# Fitting an antibody to a DUF6894 domain

This site on a DUF6894 domain-containing protein from Sphingomonadales mixes greasy side chains with charged ones across a helix, strands and a loop. A binder must cover the former without stranding the latter away from water.

Target: MARYNIELRTESRVSETLQVEKADLTELRIEVARFVGDLLKDHANQIWIDEDWRVDVTDQTGLILYVMQITATNSAATAPLRR

Starting antibody Fv: VH: QVQLQQSGAELVKPGASVKLSCTPSGFSISRHDMQWVKQRPEQGLEWIGRIYTYFGEIKYDPKFQGKATITADTSSNTAYLQLSSLTSEDTAVYYCASHDIFVPGGTPLEYWGQGTTVTVSS VL: DIEMTQSPSSLGVSVGEKVTMSCKSSQNLYDSKRKKNLLAWYQQKPGQSPKLLIYWASTRESGVPDRFTGTGSGTDFTLTISSVKAEDLAVYYCQQSYTDPYTFGAGTKLELK

Predicted starting complex, target first:
Amino acid sequence: MARYNIELRTESRVSETLQVEKADLTELRIEVARFVGDLLKDHANQIWIDEDWRVDVTDQTGLILYVMQITATNSAATAPLRR
Amino acid sequence: QVQLQQSGAELVKPGASVKLSCTPSGFSISRHDMQWVKQRPEQGLEWIGRIYTYFGEIKYDPKFQGKATITADTSSNTAYLQLSSLTSEDTAVYYCASHDIFVPGGTPLEYWGQGTTVTVSS
Amino acid sequence: DIEMTQSPSSLGVSVGEKVTMSCKSSQNLYDSKRKKNLLAWYQQKPGQSPKLLIYWASTRESGVPDRFTGTGSGTDFTLTISSVKAEDLAVYYCQQSYTDPYTFGAGTKLELK
Repeated sequence: MARYNIELRTESRVSETLQVEKADLTELRIEVARFVGDLLKDHANQIWIDEDWRVDVTDQTGLILYVMQITATNSAATAPLRR
Repeated sequence: QVQLQQSGAELVKPGASVKLSCTPSGFSISRHDMQWVKQRPEQGLEWIGRIYTYFGEIKYDPKFQGKATITADTSSNTAYLQLSSLTSEDTAVYYCASHDIFVPGGTPLEYWGQGTTVTVSS
Repeated sequence: DIEMTQSPSSLGVSVGEKVTMSCKSSQNLYDSKRKKNLLAWYQQKPGQSPKLLIYWASTRESGVPDRFTGTGSGTDFTLTISSVKAEDLAVYYCQQSYTDPYTFGAGTKLELK
């Protein structure tokens, strides 16, 4: 078992750092993907306002192990709809 | 709209244990940082601890380690606070409260339950 | 643990008065990653649950009247009520969320003179 940190960043915010203990980094990566999917589901409007989400998974030394990014962008055709 | 529904009042004897529940409506507990706060009669607020159920992270104020056990059941969408070895010092109102984990960290408790009164009597 | 000190412990006021209360932390609450002071103010009326008024030291929660103003940074914070109404009579608590345990101040009770 080892400890890892999970942090969500957006253009305007950084979430609280979550600590997790896991033996299997492959399992952790899948759990992080599910976590991000649930956040996107619950905050679907926010990806269009705060358009770049980044989740970092680091070890105890701060070494980045996994990065997950989600980006949504209005084209020039819909830029005036942005709020 | 969003509500945190807590279990009813408890009258218990010293030395017993009690398990309090908190069931939100309008969101999943897996997407909130679920926290517990104690308030003794005519006293201030004391932070007990928190659970983030998605990754199983639990934190306690050291004063409550051994006294309080925080758990959750995502299938029933319910968070729990168990208090053990009850004494008169445990007579208080216990609140559950929550903060959406997507809101930037350090954001305070925007949702509060109605509180559960625990009375420890001999 | 971060110690939170509120003053005064109680305050007698008349309706319409300006009221100021203090909250001081034993440590700096400014988080450079979030660029915010991680300090909140709560109102608790008799027989009710606490209600969030202000977060990040100065941001009003939705639905909170603009007569409530939070100011301050670092270790020194202030809640101001510009013109007290009878419905504002309550105990006011500050809380830090910089690091666990997320400690509260002892509260400032606002009473009628």

All structures and binding outcomes here come from computation rather than experiment. Binder residues carry HC (heavy chain) or LC (light chain), unprefixed residues are the target's, and numbering is sequential along each chain. The parent is the best design so far.

## Around the strands and loop

Trial 1 changes HC aspartate 33, near the like-charged Glu16, to phenylalanine. Keep, cut or indifferent?

Result: Keep; predicted binding improves. The ring packs against Glu16 and Leu18, probably replacing repulsion with useful contact.

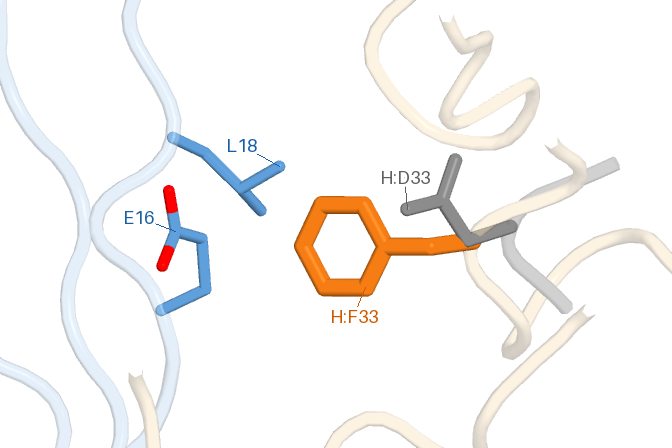
HC aspartate 33 to phenylalanine beside Glu16 and Leu18, with the old side chain gray, the new orange and target residues blue. The close-ups each come from a single predicted structure, whose polar contacts are dashed; the text counts only contacts that most of the models share.

Trial 2 changes HC glutamate 57, on Leu18 and Gln19, to aspartate, and HC phenylalanine 102, on Leu8, Thr10, His43, Gln46 and Trp53, to leucine. Is this variant expected to bind less well than the parent?

Result: No, better binding is predicted, and both mutations stay. Aspartate preserves its contacts; leucine loses Thr10 and Gln46 but hydrogen-bonds to Arg13 through its backbone. Neither mutation's contribution is isolated.

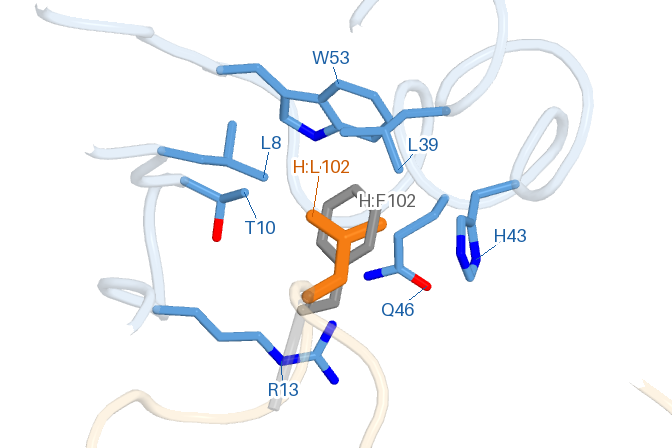
HC phenylalanine 102 to leucine, with Leu8, Arg13, His43 and Trp53.

Trial 3 changes LC tyrosine 102, hydrogen-bonded to Glu16, to serine. How would modelled affinity compare?

Result: Modelled affinity is comparable, so the parent stands. Serine makes no steady contact, suggesting that this bond is dispensable.

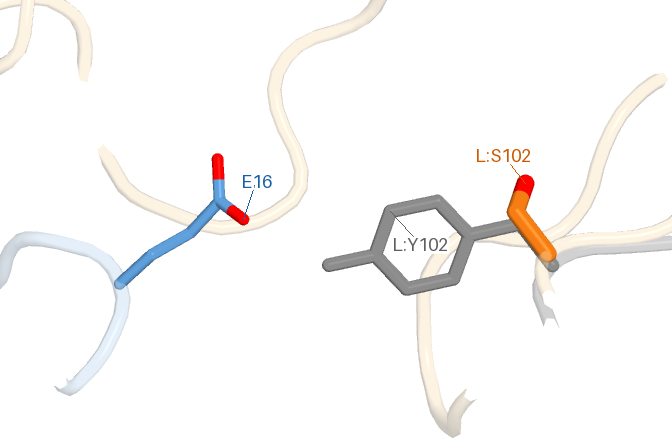
LC tyrosine 102 to serine, with Glu16.

Trial 4 changes HC isoleucine 29, without steady contact, to valine, and LC tyrosine 102, bonded to Glu16, to tryptophan. Is predicted binding worse or better?

Result: Neither, by prediction; the parent stands. Valine remains uninvolved and tryptophan only grazes Glu16, again suggesting an expendable bond.

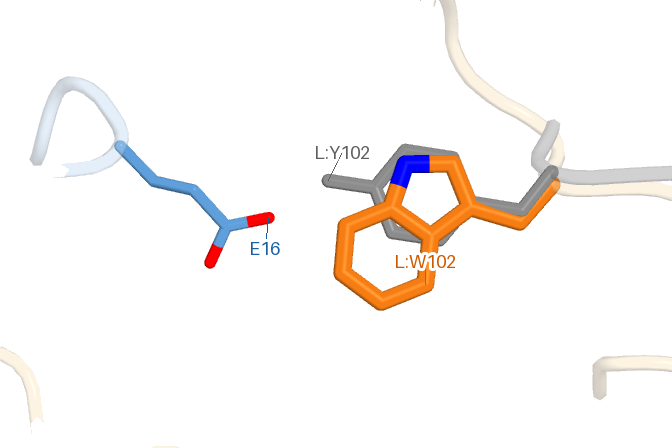
LC tyrosine 102 to tryptophan, with Glu16.

## The helix face and Glu16

Trial 5 changes HC tyrosine 54, hydrogen-bonded to Asp38 and the Phe35 backbone, to tryptophan, and HC histidine 99, grazing Glu16, to tyrosine. Keep, cut or indifferent?

Result: Indifferent; computed binding is flat, and neither is retained. Tryptophan rests against Arg34, Phe35 and Asp38, while tyrosine bonds to Glu16. Gains and losses may cancel.

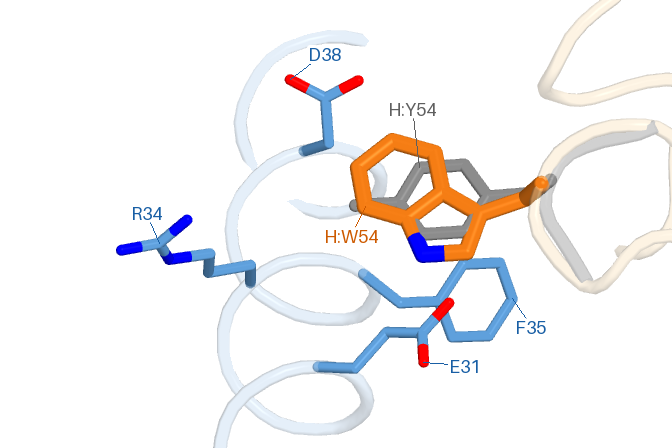
HC tyrosine 54 to tryptophan, with Arg34, Phe35 and Asp38.

Trial 6 changes LC lysine 36 to glutamate, LC aspartate 100 to tyrosine and LC tyrosine 102 to tryptophan. Beforehand, only the last has a steady partner, Glu16. Would predicted binding fall below the parent's?

Result: No, stronger binding is expected, and all three carry forward. Only LC Tyr100 engages the target, bonding to and packing against Glu16, a plausible but unproven source of the gain.

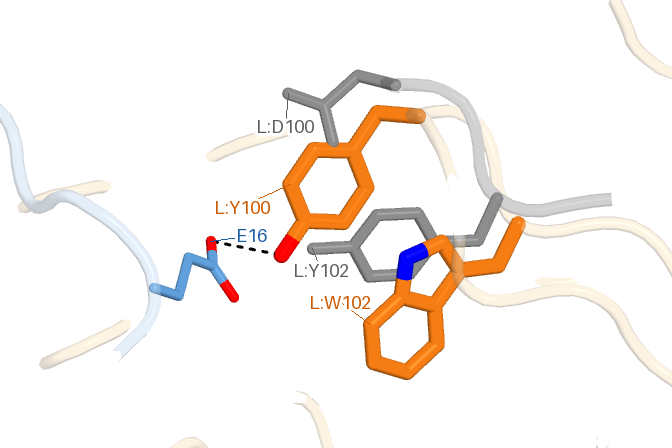
LC aspartate 100 to tyrosine and LC tyrosine 102 to tryptophan, with Glu16.

Trial 7 changes HC arginine 31 (salt-bridged to Asp38 and Asp42) to valine, HC tyrosine 52 (on Leu18 and Phe35) to phenylalanine, HC histidine 99 (unengaged) to tyrosine, and HC leucine 102 (on Leu8, His43 and Trp53) to phenylalanine. How would modelled affinity compare?

Result: Modelled affinity is higher, making this the parent. Valine covers Phe35, Asp38, Leu39 and Asp42, HC Phe52 keeps its neighbours, tyrosine bonds to Glu16, and HC Phe102 adds Thr10, Leu39 and Gln46. Together these may outweigh the lost salt bridges.

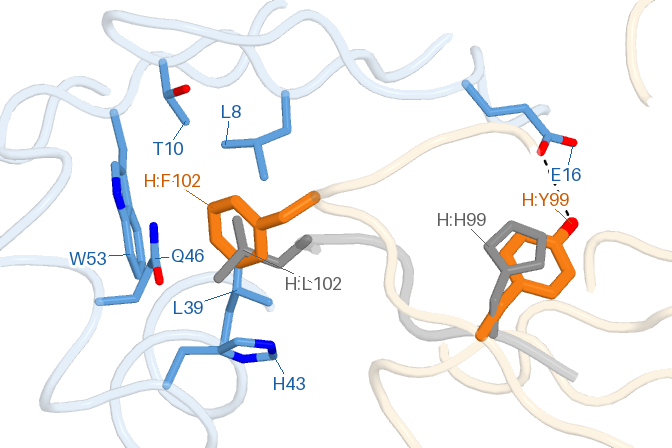
HC leucine 102 to phenylalanine and HC histidine 99 to tyrosine, with Leu8, Glu16, His43 and Trp53.

Trial 8 changes HC tyrosine 99 to aspartate and LC tyrosine 100 to threonine. Both tyrosines hydrogen-bond to Glu16. Is predicted binding worse or better?

Result: Worse, by prediction; the parent stands. Both replacements lose Glu16, probably being too short, and aspartate may also repel it.

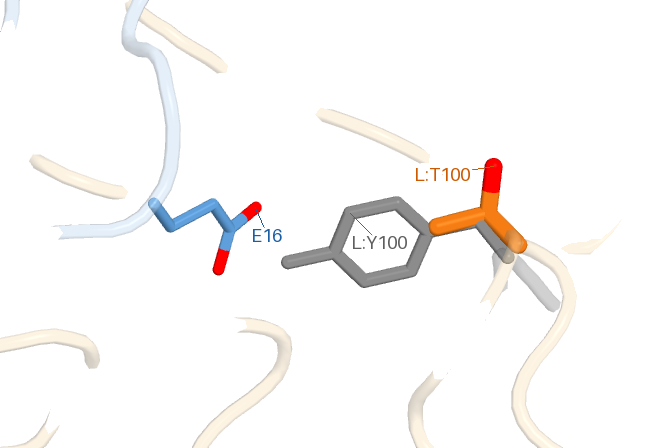
LC tyrosine 100 to threonine, with Glu16.

Trial 9 changes HC histidine 32, hydrogen-bonded to Asp42, to arginine. Keep, cut or indifferent?

Result: Indifferent; predicted binding is flat, so histidine stays. Arginine salt-bridges to Asp42, but LC Arg34 loses its bridge to Glu7, perhaps offsetting that gain.

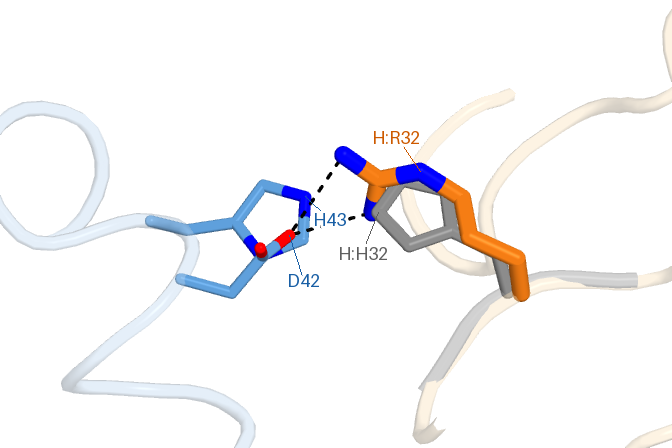
HC histidine 32 to arginine, with Asp42 and His43.

## The hydrophobic patch and its rim

Trial 10 changes HC tyrosine 54, on Glu31, Arg34 and Phe35, to tryptophan, and HC phenylalanine 102, in the pocket around Leu8, His43 and Trp53, to leucine. Is this variant expected to bind less well than the parent?

Result: No, better binding is predicted, and both stay. Tryptophan adds packing and a hydrogen bond at Asp38, while leucine retains those three pocket residues. Better helix coverage may contribute, although the same tryptophan accompanies no gain in trial 5.

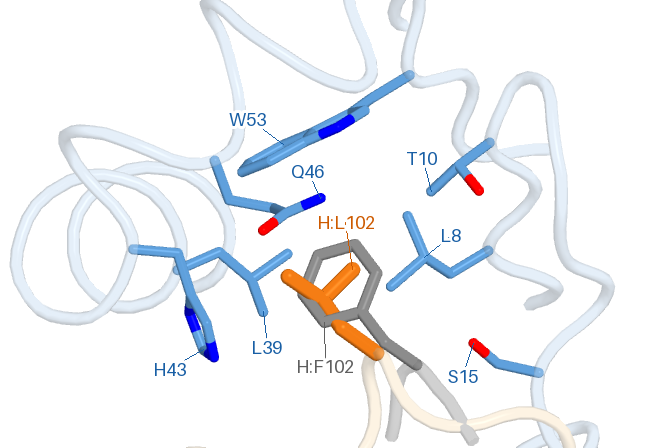
HC phenylalanine 102 to leucine, with Leu8, His43 and Trp53.

Trial 11 changes HC isoleucine 101 to proline. Isoleucine touches Leu8, Leu18 and Phe35, and its backbone bonds to Ser15. How would modelled affinity compare?

Result: Modelled affinity is lower, so isoleucine stays. Proline keeps Leu8 and makes a backbone bond to Arg13 but loses the other partners, probably because it is compact and lacks an amide hydrogen.

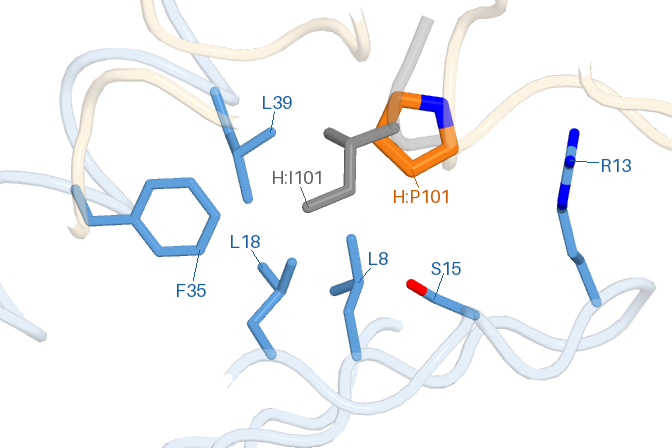
HC isoleucine 101 to proline, with Leu8, Ser15, Leu18 and Phe35.

Trial 12 changes HC phenylalanine 33 (on Glu16 and Leu18) to asparagine, HC valine 103 (grazing Arg13 and Ser15) to aspartate, and LC tyrosine 100 (bonded to Glu16) to histidine. Is predicted binding worse or better?

Result: Far worse, by prediction; none is retained. Asparagine bonds to Glu16 but abandons Leu18, aspartate remains peripheral, and histidine merely brushes Glu16. Lost aromatic packing is a likely cause.

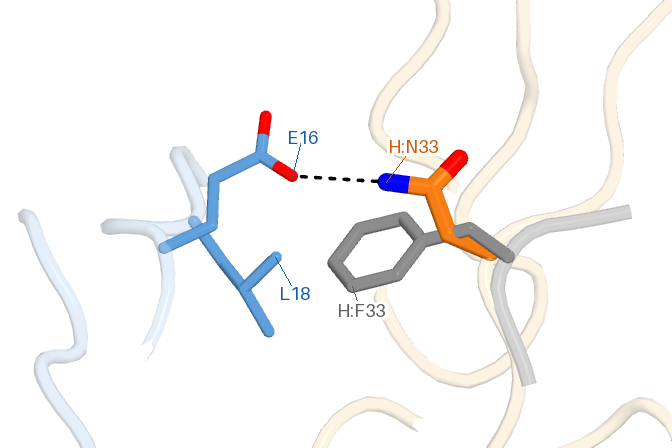
HC phenylalanine 33 to asparagine, with Glu16 and Leu18.

Trial 13 changes HC aspartate 57, touching Leu18 and bonded to the Gln19 backbone, to tryptophan, and HC leucine 102, in the Trp53 pocket, to phenylalanine. Keep, cut or indifferent?

Result: Cut; computed binding worsens. Tryptophan covers Glu16, Leu18 and Val20, and phenylalanine adds Thr10 and Leu39. However, Gln19 loses its bonds to HC positions 57 and 59, which may cost more than the packing returns.

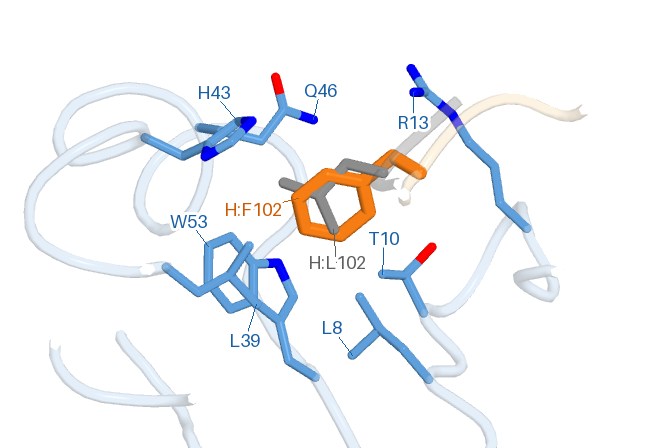
HC leucine 102 to phenylalanine, with Leu8, Thr10, Leu39 and Trp53.

Trial 14 changes HC aspartate 100, hydrogen-bonded to His43, to serine, and HC leucine 102, on Leu8, His43 and Trp53, to phenylalanine. Would predicted binding fall below the parent's?

Result: Yes, predicted binding is weaker; the parent stands. Phenylalanine reaches more neighbours, but serine scarcely meets His43, and Asp38 loses its bonds to HC Ser30 and HC Trp54. These polar losses may explain the decline.

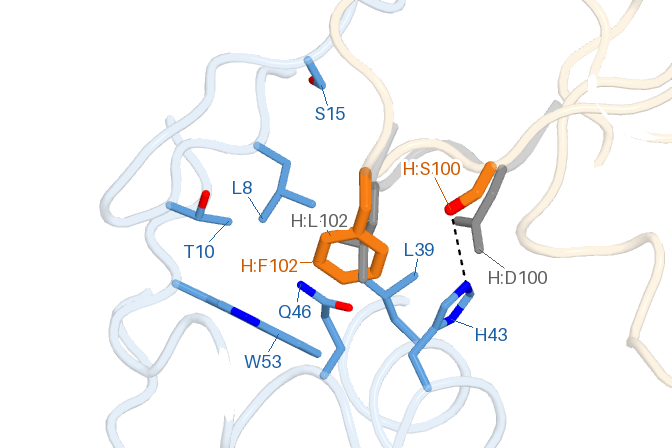
HC leucine 102 to phenylalanine and HC aspartate 100 to serine, with Leu8, His43 and Trp53.

Trial 15 changes HC phenylalanine 27 (grazing Asp42) to tryptophan, HC phenylalanine 52 (on Leu18 and Phe35) to leucine, and HC lysine 59 (bonded to Gln19) to arginine. How would modelled affinity compare?

Result: Modelled affinity is lower; none is kept. Tryptophan remains marginal, leucine loses Phe35 and arginine loses the Gln19 bond. Either loss could be responsible.

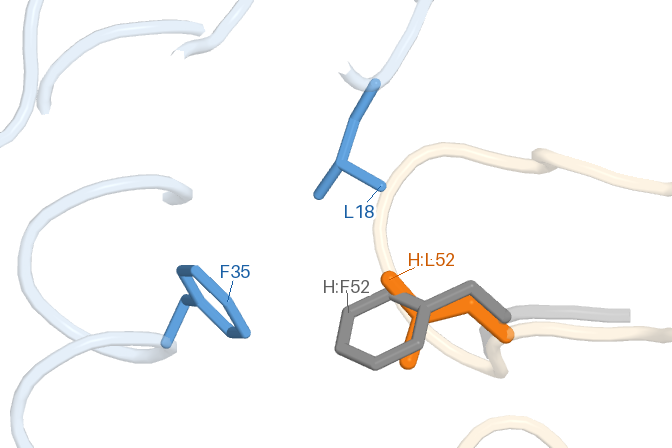
HC phenylalanine 52 to leucine, with Leu18 and Phe35.

Trial 16 changes HC phenylalanine 33, on Glu16 and Leu18, to asparagine, and LC glutamate 61, without steady contact, to histidine. Is predicted binding worse or better?

Result: Far worse, by prediction; the parent stands. Histidine stays unengaged, while asparagine trades packing for a Glu16 bond, and HC Trp54 and HC Phe55 lose helix contacts. The resemblance to trial 12 implicates the missing ring without isolating it.

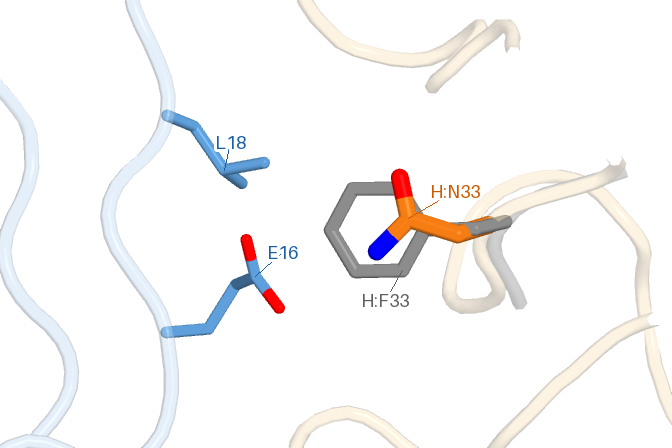
HC phenylalanine 33 to asparagine, with Glu16 and Leu18.

## The whole interface

The best design emerges from trial 10, builds on trials 1, 2, 6 and 7, and is predicted to bind far better than the start, with a confidently modelled interface.

Its sequence: VH: QVQLQQSGAELVKPGASVKLSCTPSGFSISVHFMQWVKQRPEQGLEWIGRIFTWFGDIKYDPKFQGKATITADTSSNTAYLQLSSLTSEDTAVYYCASYDILVPGGTPLEYWGQGTTVTVSS VL: DIEMTQSPSSLGVSVGEKVTMSCKSSQNLYDSKRKENLLAWYQQKPGQSPKLLIYWASTRESGVPDRFTGTGSGTDFTLTISSVKAEDLAVYYCQQSYTYPWTFGAGTKLELK

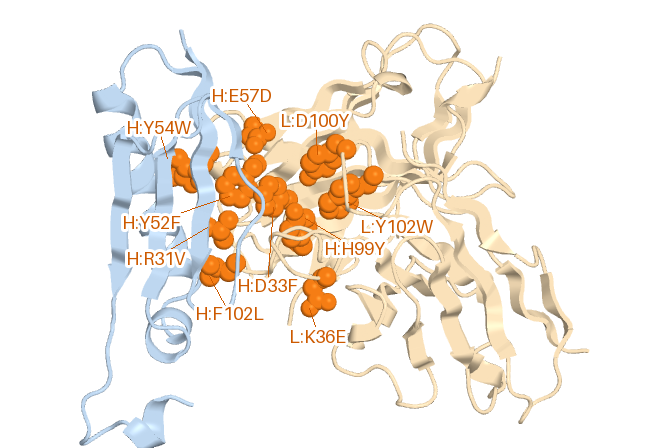
The final complex, with the target pale blue, the binder pale orange and side chains that differ from the start as orange spheres.

The predictions favor a hydrophobic cover over Leu18 and Phe35, built from HC Phe33, HC Phe52, HC Ile101 and the unmutated HC Phe55. Single mutations support HC Phe33 and HC Ile101 most directly. HC Val31 and HC Trp54 extend that cover along the helix. The Trp53 pocket takes a hydrophobic residue at HC position 102, where leucine and phenylalanine are never compared alone.

Around this core, the favored design meets Glu16 with HC Arg50, HC Tyr99 and LC Tyr100, Gln19 with HC Asp57 and HC Lys59, and His43 with HC Asp100. LC position 102 tolerates change. The predictions argue against small polar residues at HC position 33, proline at HC position 101, shortening both tyrosines that reach Glu16, and giving up the hydrogen bonds to Gln19 or His43.